# Reading a minibinder interface on Mad26

A methionine near the end of a helix is the most distinctive residue of this site on Mad26, a magnetosome protein from Fundidesulfovibrio magnetotacticus. Its flexible, nonpolar side chain lies beside a charged arginine, at one end of a strip of leucine, alanine and isoleucine.

Target sequence: MEAIGEARRRACDARAEAQASSALKAAILSDLRELQAERERVVAKLASIKDGLKRIESEKTGIMPVGKRQSELLGKAHSLIKEAHNRMELSIILNK

The starting design is a three-helix minibinder of 72 residues: SSELEKLFEEAEDAVEDLMELAEDHEDAQEAFEQLAEVIEEFRNEPEMSDEEKAESLEEIIDGMEEMKEDMA

Predicted starting complex, target first:
């Protein structure tokens, strides 16, 4: 009688542990889904902010292209430096 | 600014040095004369900030100094 009562008690305990483990697993999975959803919301918000920053930079560039005049004059100067160098080299070769 | 004016002075001096090196090379002198005109365009450009002008002059000076070394 004592051995049968203890065996039944152990079976009940094992079932309770299995149910608690299953409930913990379900709770963990629920928390993981919530964290994943929150991560996706943050990613979407960051993408929206990034797009807004691109638009602001594009509007700033579109109003006055930053460095366009600088690029024109600097390109002209670099071209002249290169042209002068080539003319010097050619002149030296031809005058030999 | 004082720093910017120093850079213009340095650029003008470098062009004069190159024109001396090109004394016997008339075609090259023409290109250096046009380069001096571009430096004046930088000086008088109302749409460029002093920082943009200084940045550009540093690049131009580096190019001219490199050429002076090649020609020496």

All structures and binding outcomes here are computed, and none has been checked by experiment. A script chooses the mutations, always in the binder, and each variant is built on the running best and compared with it.

## Variant 1

With p.Phe42Trp, p.Glu55Asn and p.Glu59Leu, predicted affinity is far lower, and the starting design stays. Binder Phe42 originally rests against target Leu73 and Leu74, binder Glu59 also meets that Leu74, and binder Glu55 grazes target Gln70. The variant cannot be placed reliably, so crowding by the larger tryptophan is only a possibility.

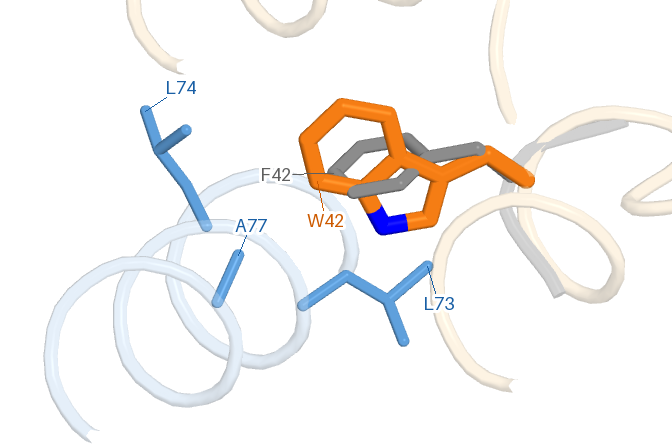
The p.Phe42Trp site, with the old side chain gray, the new one orange, and target Leu73, Leu74 and Ala77 blue. Each close-up shows one of several predicted models, with close polar atoms joined by dashes; some don't hold up in repeat predictions, and the text doesn't count them.

## Variant 2

The combination of p.Asp24Asn, p.Ala28Asn and p.Met48Phe is computed to be strongly unfavorable and is dropped. Beforehand, binder Ala28 fits against target Arg87 and Met88, while the binder's loop residues Asp24 and Met48 respectively skim target Ser91 and lean on Gln70. No dependable complex emerges; asparagine may be too bulky or polar for the alanine's space.

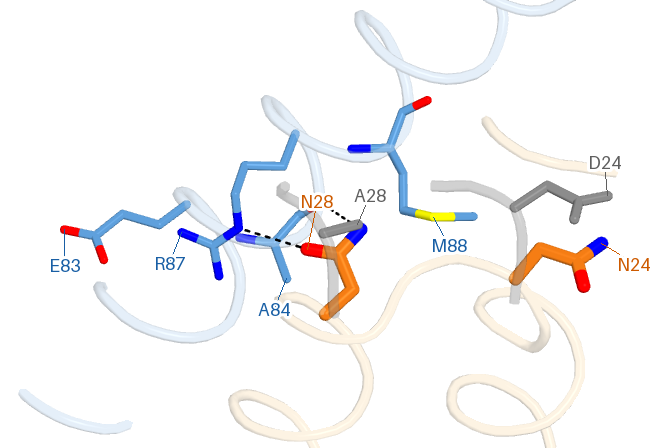
Mutations p.Ala28Asn and p.Asp24Asn beside target Glu83, Ala84, Arg87 and Met88.

## Variant 3

After p.Glu45Asp and p.Glu52Gln, predicted binding is improved, and both are carried forward. The binder's shorter Asp45 keeps the loop's salt bridge to target Arg69, which binder Glu47 now also engages. In the third helix, binder Gln52 retains a backbone hydrogen bond to target Gln70 and adds another hydrogen bond to it. An amide can donate as well as accept, unlike a carboxylate, which may explain part of the gain.

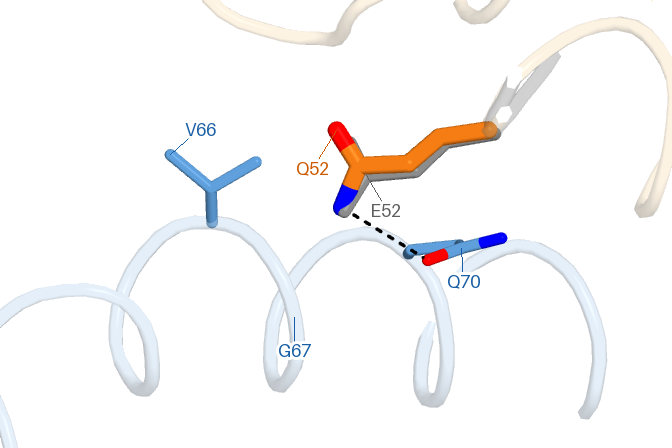
Mutation p.Glu52Gln with target Val66, Gly67 and Gln70.

## Variant 4

Introducing p.Leu35Arg, p.Glu41Arg and p.Phe42Tyr sharply reduces predicted binding, so variant 3 remains the running best. These second-helix positions face nonpolar surface: binder Leu35 covers target Ala77, Leu80 and Ile81, and the other two meet target Leu73. There is no trustworthy new pose, but burying arginine's charge here would probably be costly.

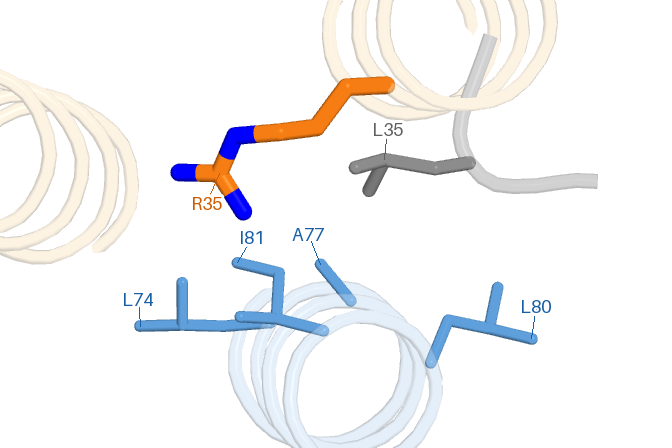
Mutation p.Leu35Arg among target Leu74, Ala77, Leu80 and Ile81.

## Variant 5

For p.Ala22Met, p.Gln34Tyr and p.Glu47Gln, predicted affinity is much lower, and none is kept. Binder Ala22 and Gln34 normally touch target Met88 and Leu80, respectively. Both grow larger, while binder residue 47 loses the charge that pairs with target Arg69. Either change could matter, but the new arrangement is too uncertain to tell.

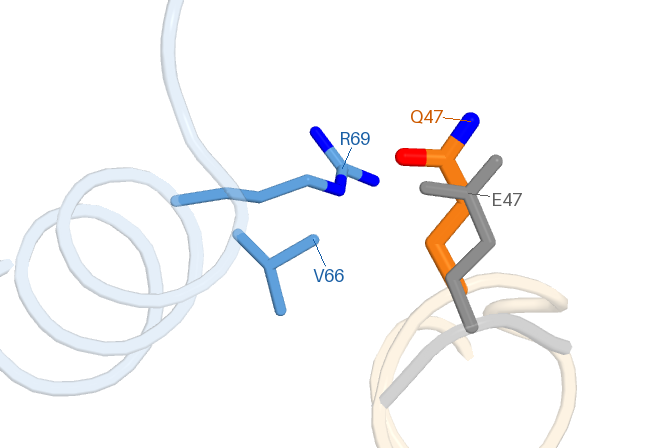
Mutation p.Glu47Gln near target Val66 and Arg69.

## Variant 6

Together, p.Glu30Asp, p.Val38Pro and p.Asp45Arg are computed to be highly unfavorable and are discarded. Binder Glu30 hardly reaches target Arg87, whereas binder Val38 lies against target Leu73 and Lys76. With no reliable complex, we can only infer that proline disrupts the second helix, or that the new arginine repels target Arg69.

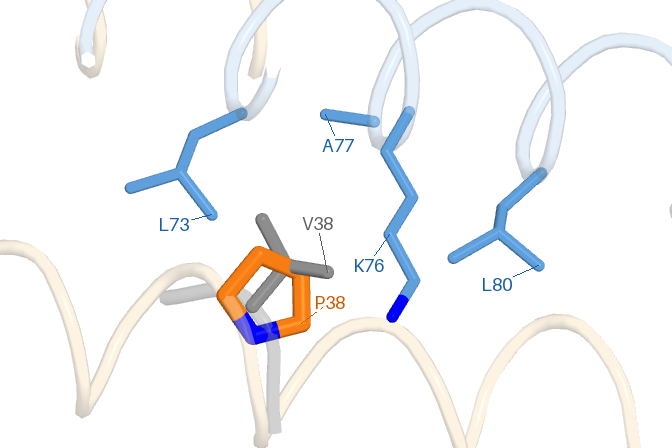
Mutation p.Val38Pro with target Leu73, Lys76, Ala77 and Leu80.

## Variant 7

Mutations p.Leu35Phe, p.Phe42Trp and p.Asp70Glu greatly reduce predicted binding, leaving variant 3 in place. They enlarge the binder side chains over the target's Leu73 to Ile81 strip and lengthen the one touching target His85. Bulky rings might hold the helices apart despite being hydrophobic, although no credible pose confirms this.

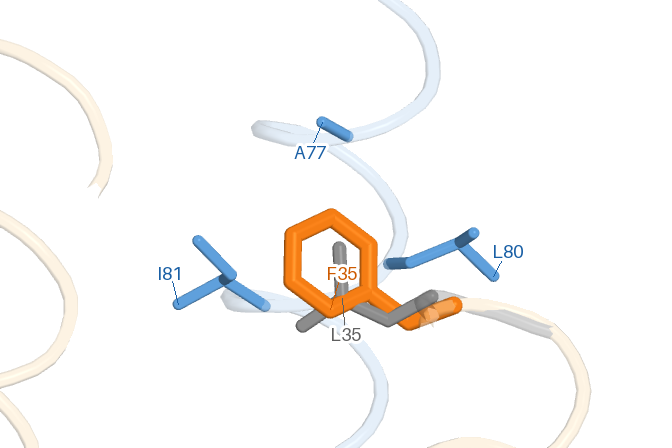
Mutation p.Leu35Phe opposite target Ala77, Leu80 and Ile81.

## Variant 8

With p.Ala31Glu, p.Phe42Gly and p.Ser56Ala, predicted affinity is far lower, and the set is rejected. The new geometry is unresolved, but each mutation has a plausible cost. Glutamate brings bulk and charge to a contact with target Ala84, glycine removes the ring covering target Leu73 and Leu74, and alanine lacks the hydroxyl that bonds to target Gln70.

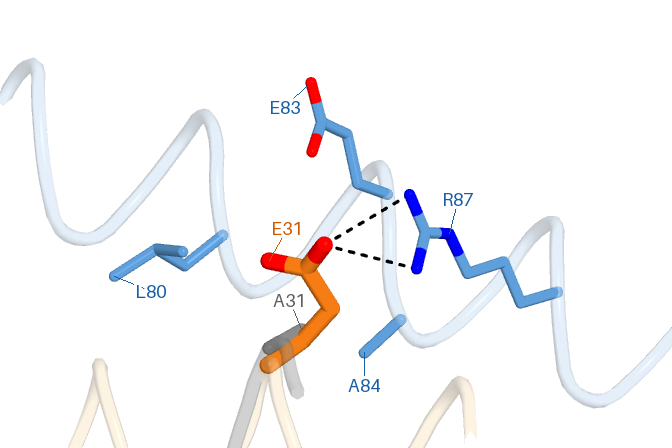
Mutation p.Ala31Glu beside target Leu80, Glu83, Ala84 and Arg87.

## Variant 9

The set p.Phe42Met, p.Gln52Glu and p.Met64Ile is computed to be unfavorable, so variant 3 stands. Binder Met42 reaches target Leu73 but no longer Leu74, and binder Glu52 gives up the extra hydrogen bond to target Gln70. Binder Ile64 still touches target Ile81. Thinner packing and the lost amide are both reasonable suspects.

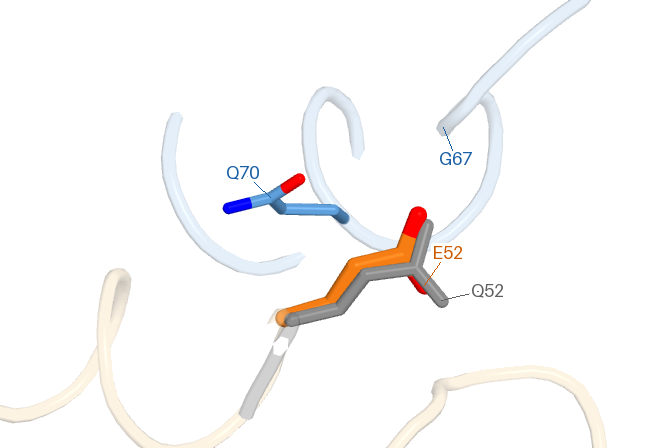
Mutation p.Gln52Glu near target Gly67 and Gln70.

## Variant 10

After p.Asp27Tyr, p.Asp45Glu and p.Met71Leu, predicted binding is essentially unchanged, and variant 3 is retained. Binder Tyr27 preserves the hydrogen bond to target Arg87, which uses backbone atoms. Binder Glu45 still pairs with target Arg69, suggesting that either acid can serve. Binder Leu71 adds target His85 to its Met88 contact, but such gains may be offset by binder Glu47 losing its salt bridge.

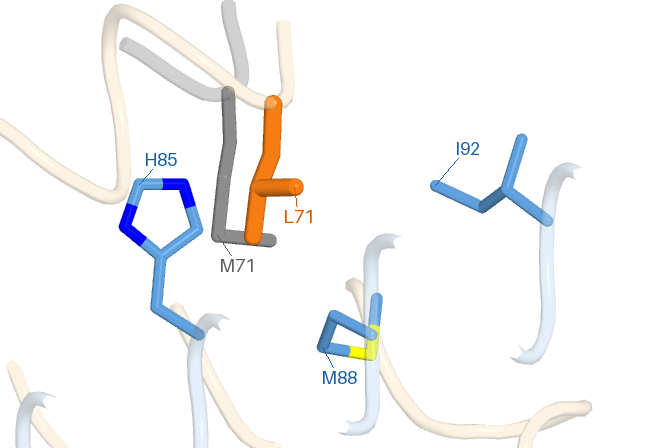
Mutation p.Met71Leu with target His85, Met88 and Ile92.

## Variant 11

Combining p.Met48Ala, p.Glu59Asp and p.Met67Leu gives much lower predicted affinity, and nothing carries forward. In the running best, binder Met48 touches target Val66 and Gln70, binder Glu59 hydrogen-bonds to target His78, and binder Met67 meets target Ala84 and His85. Shorter side chains may fall short of these partners, though no firm pose shows which matters.

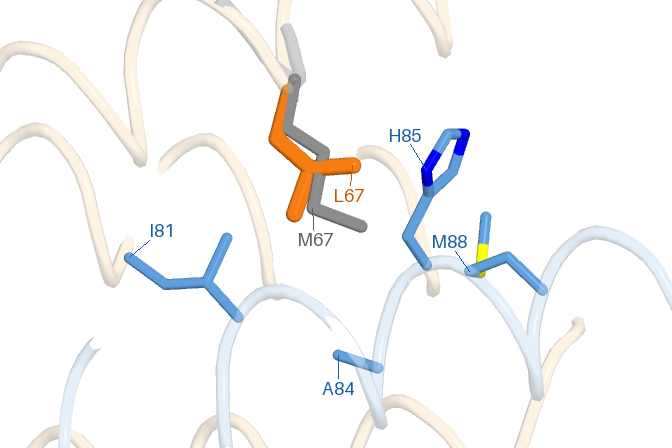
Mutation p.Met67Leu among target Ile81, Ala84, His85 and Met88.

## Variant 12

For p.Glu30Ser, p.Leu35Met and p.Asp45Glu, predicted binding is reduced, and variant 3 stays. Binder residue 30 remains peripheral, and binder Glu45 keeps the bridge to target Arg69. Binder Met35 holds target Ala77 and Ile81 but loses Leu80. Binder Glu41 gains salt bridges as Glu47 loses its own, so the added charge pairing apparently cannot make up for the losses.

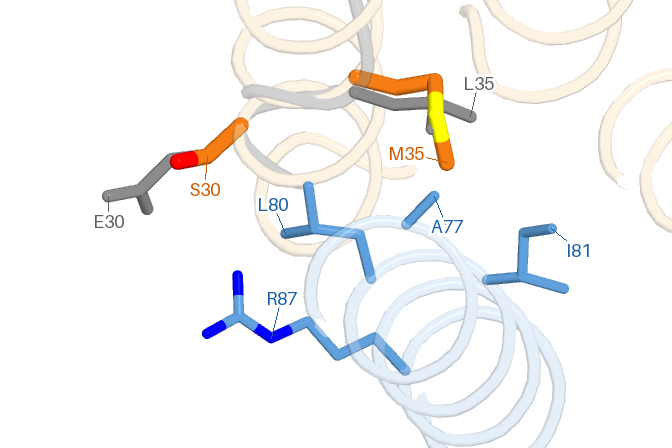
Mutations p.Leu35Met and p.Glu30Ser with target Ala77, Leu80, Ile81 and Arg87.

## Variant 13

Together, p.His25Ser, p.Ala31Ser and p.Met67Leu are computed to be favorable, making this the running best. Binder Ser31 stays against target Ala84 and adds hydrogen bonds to target Glu83 and Arg87; a small hydroxyl seems well suited to this polar rim. Binder Leu67 trades target Ala84 for Ile81 while keeping His85. Binder Ser25 largely withdraws, but neighboring Asp24 gains a backbone hydrogen bond to target Ser91.

No mutation is isolated here. Notice, however, that p.Met67Leu also appears in variant 11: a group's outcome is no verdict on each member.

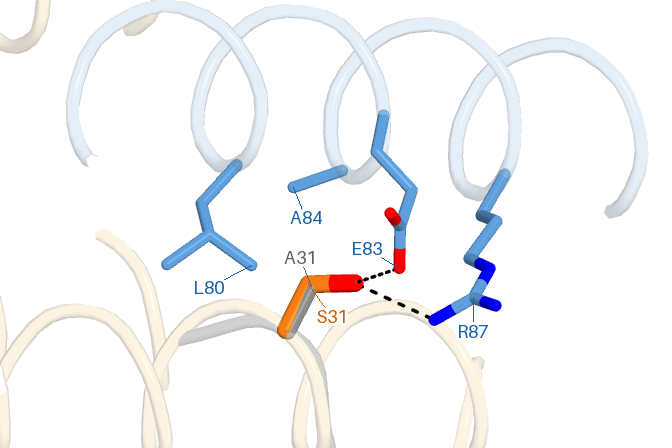
Mutation p.Ala31Ser beside target Leu80, Glu83, Ala84 and Arg87.

## Variant 14

With p.Phe32Val and p.Leu35Tyr, predicted affinity is far lower, and both are dropped. Binder Phe32 covers target Ala84 and Met88, which the smaller valine scarcely reaches. Binder Tyr35 keeps leucine's partners, so its contacts reveal no defect. Lost ring packing, a hydroxyl on a nonpolar patch, or both could be responsible.

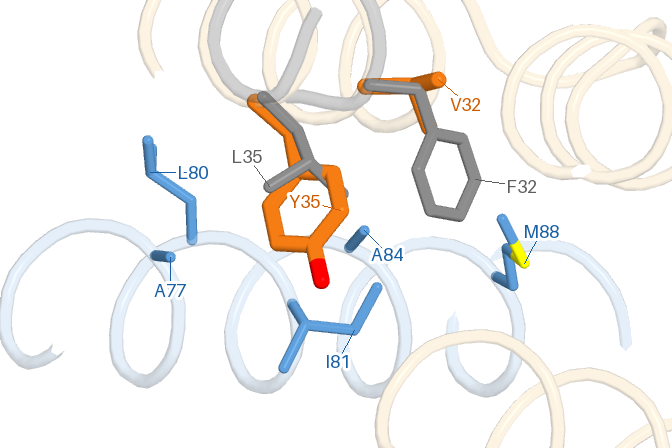
Mutations p.Leu35Tyr and p.Phe32Val with target Ala77, Leu80, Ile81, Ala84 and Met88.

## Variant 15

Mutations p.Glu26Pro, p.Gln52Glu and p.Leu67Phe reduce predicted binding, so variant 13 stands. Binder residue 26 has no lasting target contact in either form. Binder Phe67 adds target Ala84 and Met88, yet binder Phe32 and Leu35 lose some packing, perhaps through crowding. Binder Glu52 again sheds a hydrogen bond to target Gln70, consistent with a preference for glutamine.

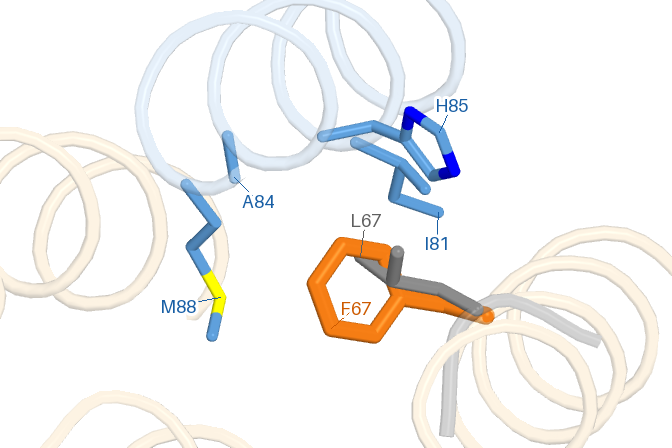
Mutation p.Leu67Phe among target Ile81, Ala84, His85 and Met88.

## Variant 16

The set p.Leu21His, p.Glu47His and p.Met64Ser is computed to be strongly unfavorable and is discarded. Binder residue 21 only brushes target Met88 either way. Binder His47 loses the salt bridge to target Arg69, and binder Ser64 all but leaves target Ile81. Weakening charge pairing and nonpolar packing together plausibly explains the decline.

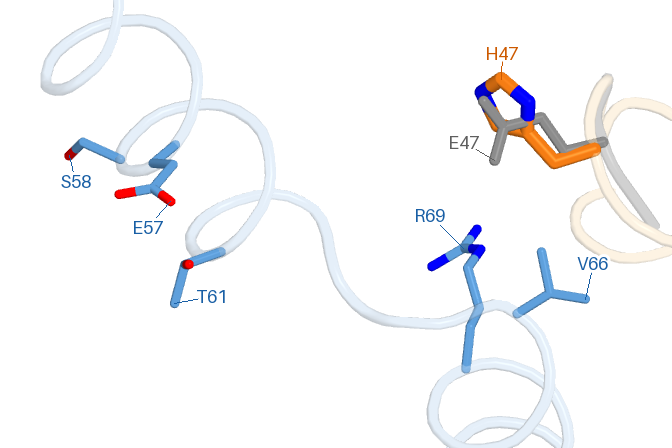
Mutation p.Glu47His with target Glu57, Ser58, Thr61, Val66 and Arg69.

## Variant 17

After p.Asp45Gln, p.Glu55Met and p.Met71Leu, predicted binding is greatly reduced, leaving variant 13 in place. No convincing complex is available. Binder Glu55 is marginal to target Gln70, and binder Leu71 preserves the contact with target Met88 in variant 10. Suspicion therefore falls on losing binder Asp45's charge opposite target Arg69, without proof.

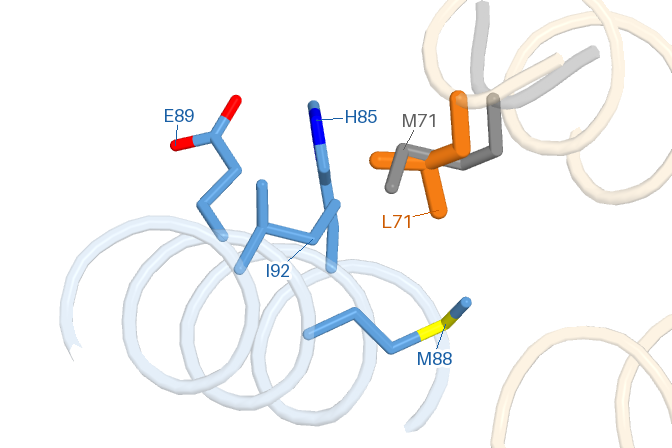
Mutation p.Met71Leu near target His85, Met88, Glu89 and Ile92.

## Variant 18

Combining p.Leu35Lys, p.Phe42Leu and p.Leu67Met gives much lower predicted affinity, and none is kept. Lysine puts charge where the binder meets target Ala77, Leu80 and Ile81, and leucine offers target Leu73 and Leu74 less surface than phenylalanine. Binder residue 67 simply reverts. The strip is probably poorly matched, although the variant's placement is uncertain.

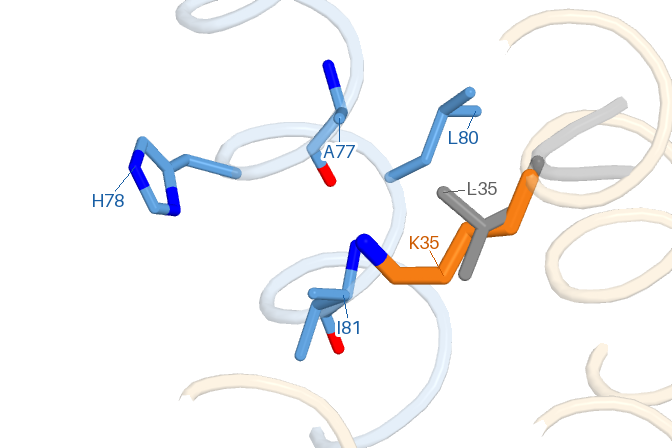
Mutation p.Leu35Lys opposite target Ala77, His78, Leu80 and Ile81.

## Variant 19

With p.Gln34Arg, p.Lys68Ala and p.Asp70Gln, predicted affinity is higher, and all are kept. Binder Arg34 still lies against target Leu80, and binder Gln70 adds a hydrogen bond to target His85. Binder Ala68 makes a backbone hydrogen bond to target Arg39, where lysine has no stable contact; removing a positive charge may ease that approach.

The pose also shifts. Binder Glu3 pairs with target Arg55 and, along with binder Leu4, meets target Ile56, while binder Gln52 loses its hydrogen bonding to target Gln70. The broader interface may explain the gain, but no single mutation can claim it.

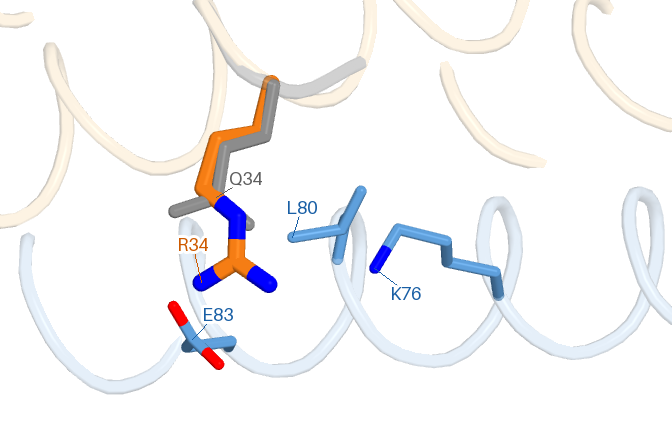
Mutation p.Gln34Arg beside target Lys76, Leu80 and Glu83.

## What Mad26 wants from a binder

Variant 19 is the overall best, with a confidently modelled interface and far higher predicted affinity than the start: SSELEKLFEEAEDAVEDLMELAEDSEDAQESFERLAEVIEEFRNDPEMSDEQKAESLEEIIDGMEELAEQMA

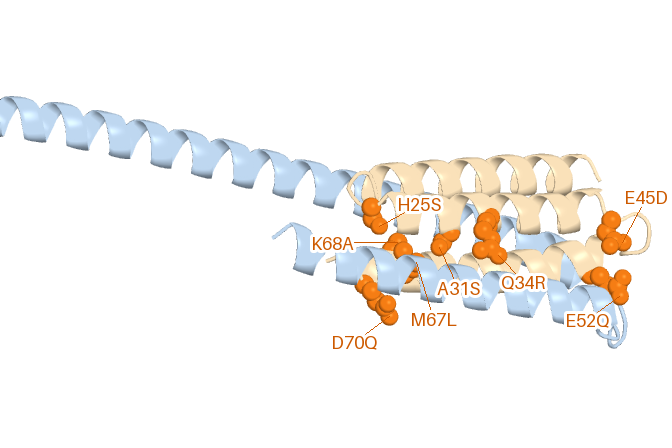
The whole final complex, with the target pale blue, the binder pale orange, and side chains that differ from the start as orange spheres.

The predictions favor closely fitted nonpolar side chains along the target's strip: binder Phe42 on target Leu73 and Leu74, binder Leu35 on target Ala77 and Ile81, binder Phe32 on target Ala84 and Met88, and binder Leu67 on target Ile81 and His85. In the final pose, the binder's first and third helices also cover target Val42, Leu46, Ile49 and Leu53, using residues such as Leu7, Leu18, Ile61 and Met64.

Around this core, they favor acidic binder residues near target Arg69, especially at position 45, and a small hydrogen-bonding side chain at binder position 31. The best design also has binder glutamines at 52 and 70, bonding to the backbone of target Pro65 and to target His85, and an alanine at 68 beside target Arg39.

Because mutations always come in groups, these preferences remain inferences. Still, every variant that replaces binder Leu35, Phe42 or Met64 has lower predicted affinity. The predictions argue against charge or extra bulk on the nonpolar strip, shrinking the side chains that cover it, proline within the second helix, and removing the acids that face target Arg69.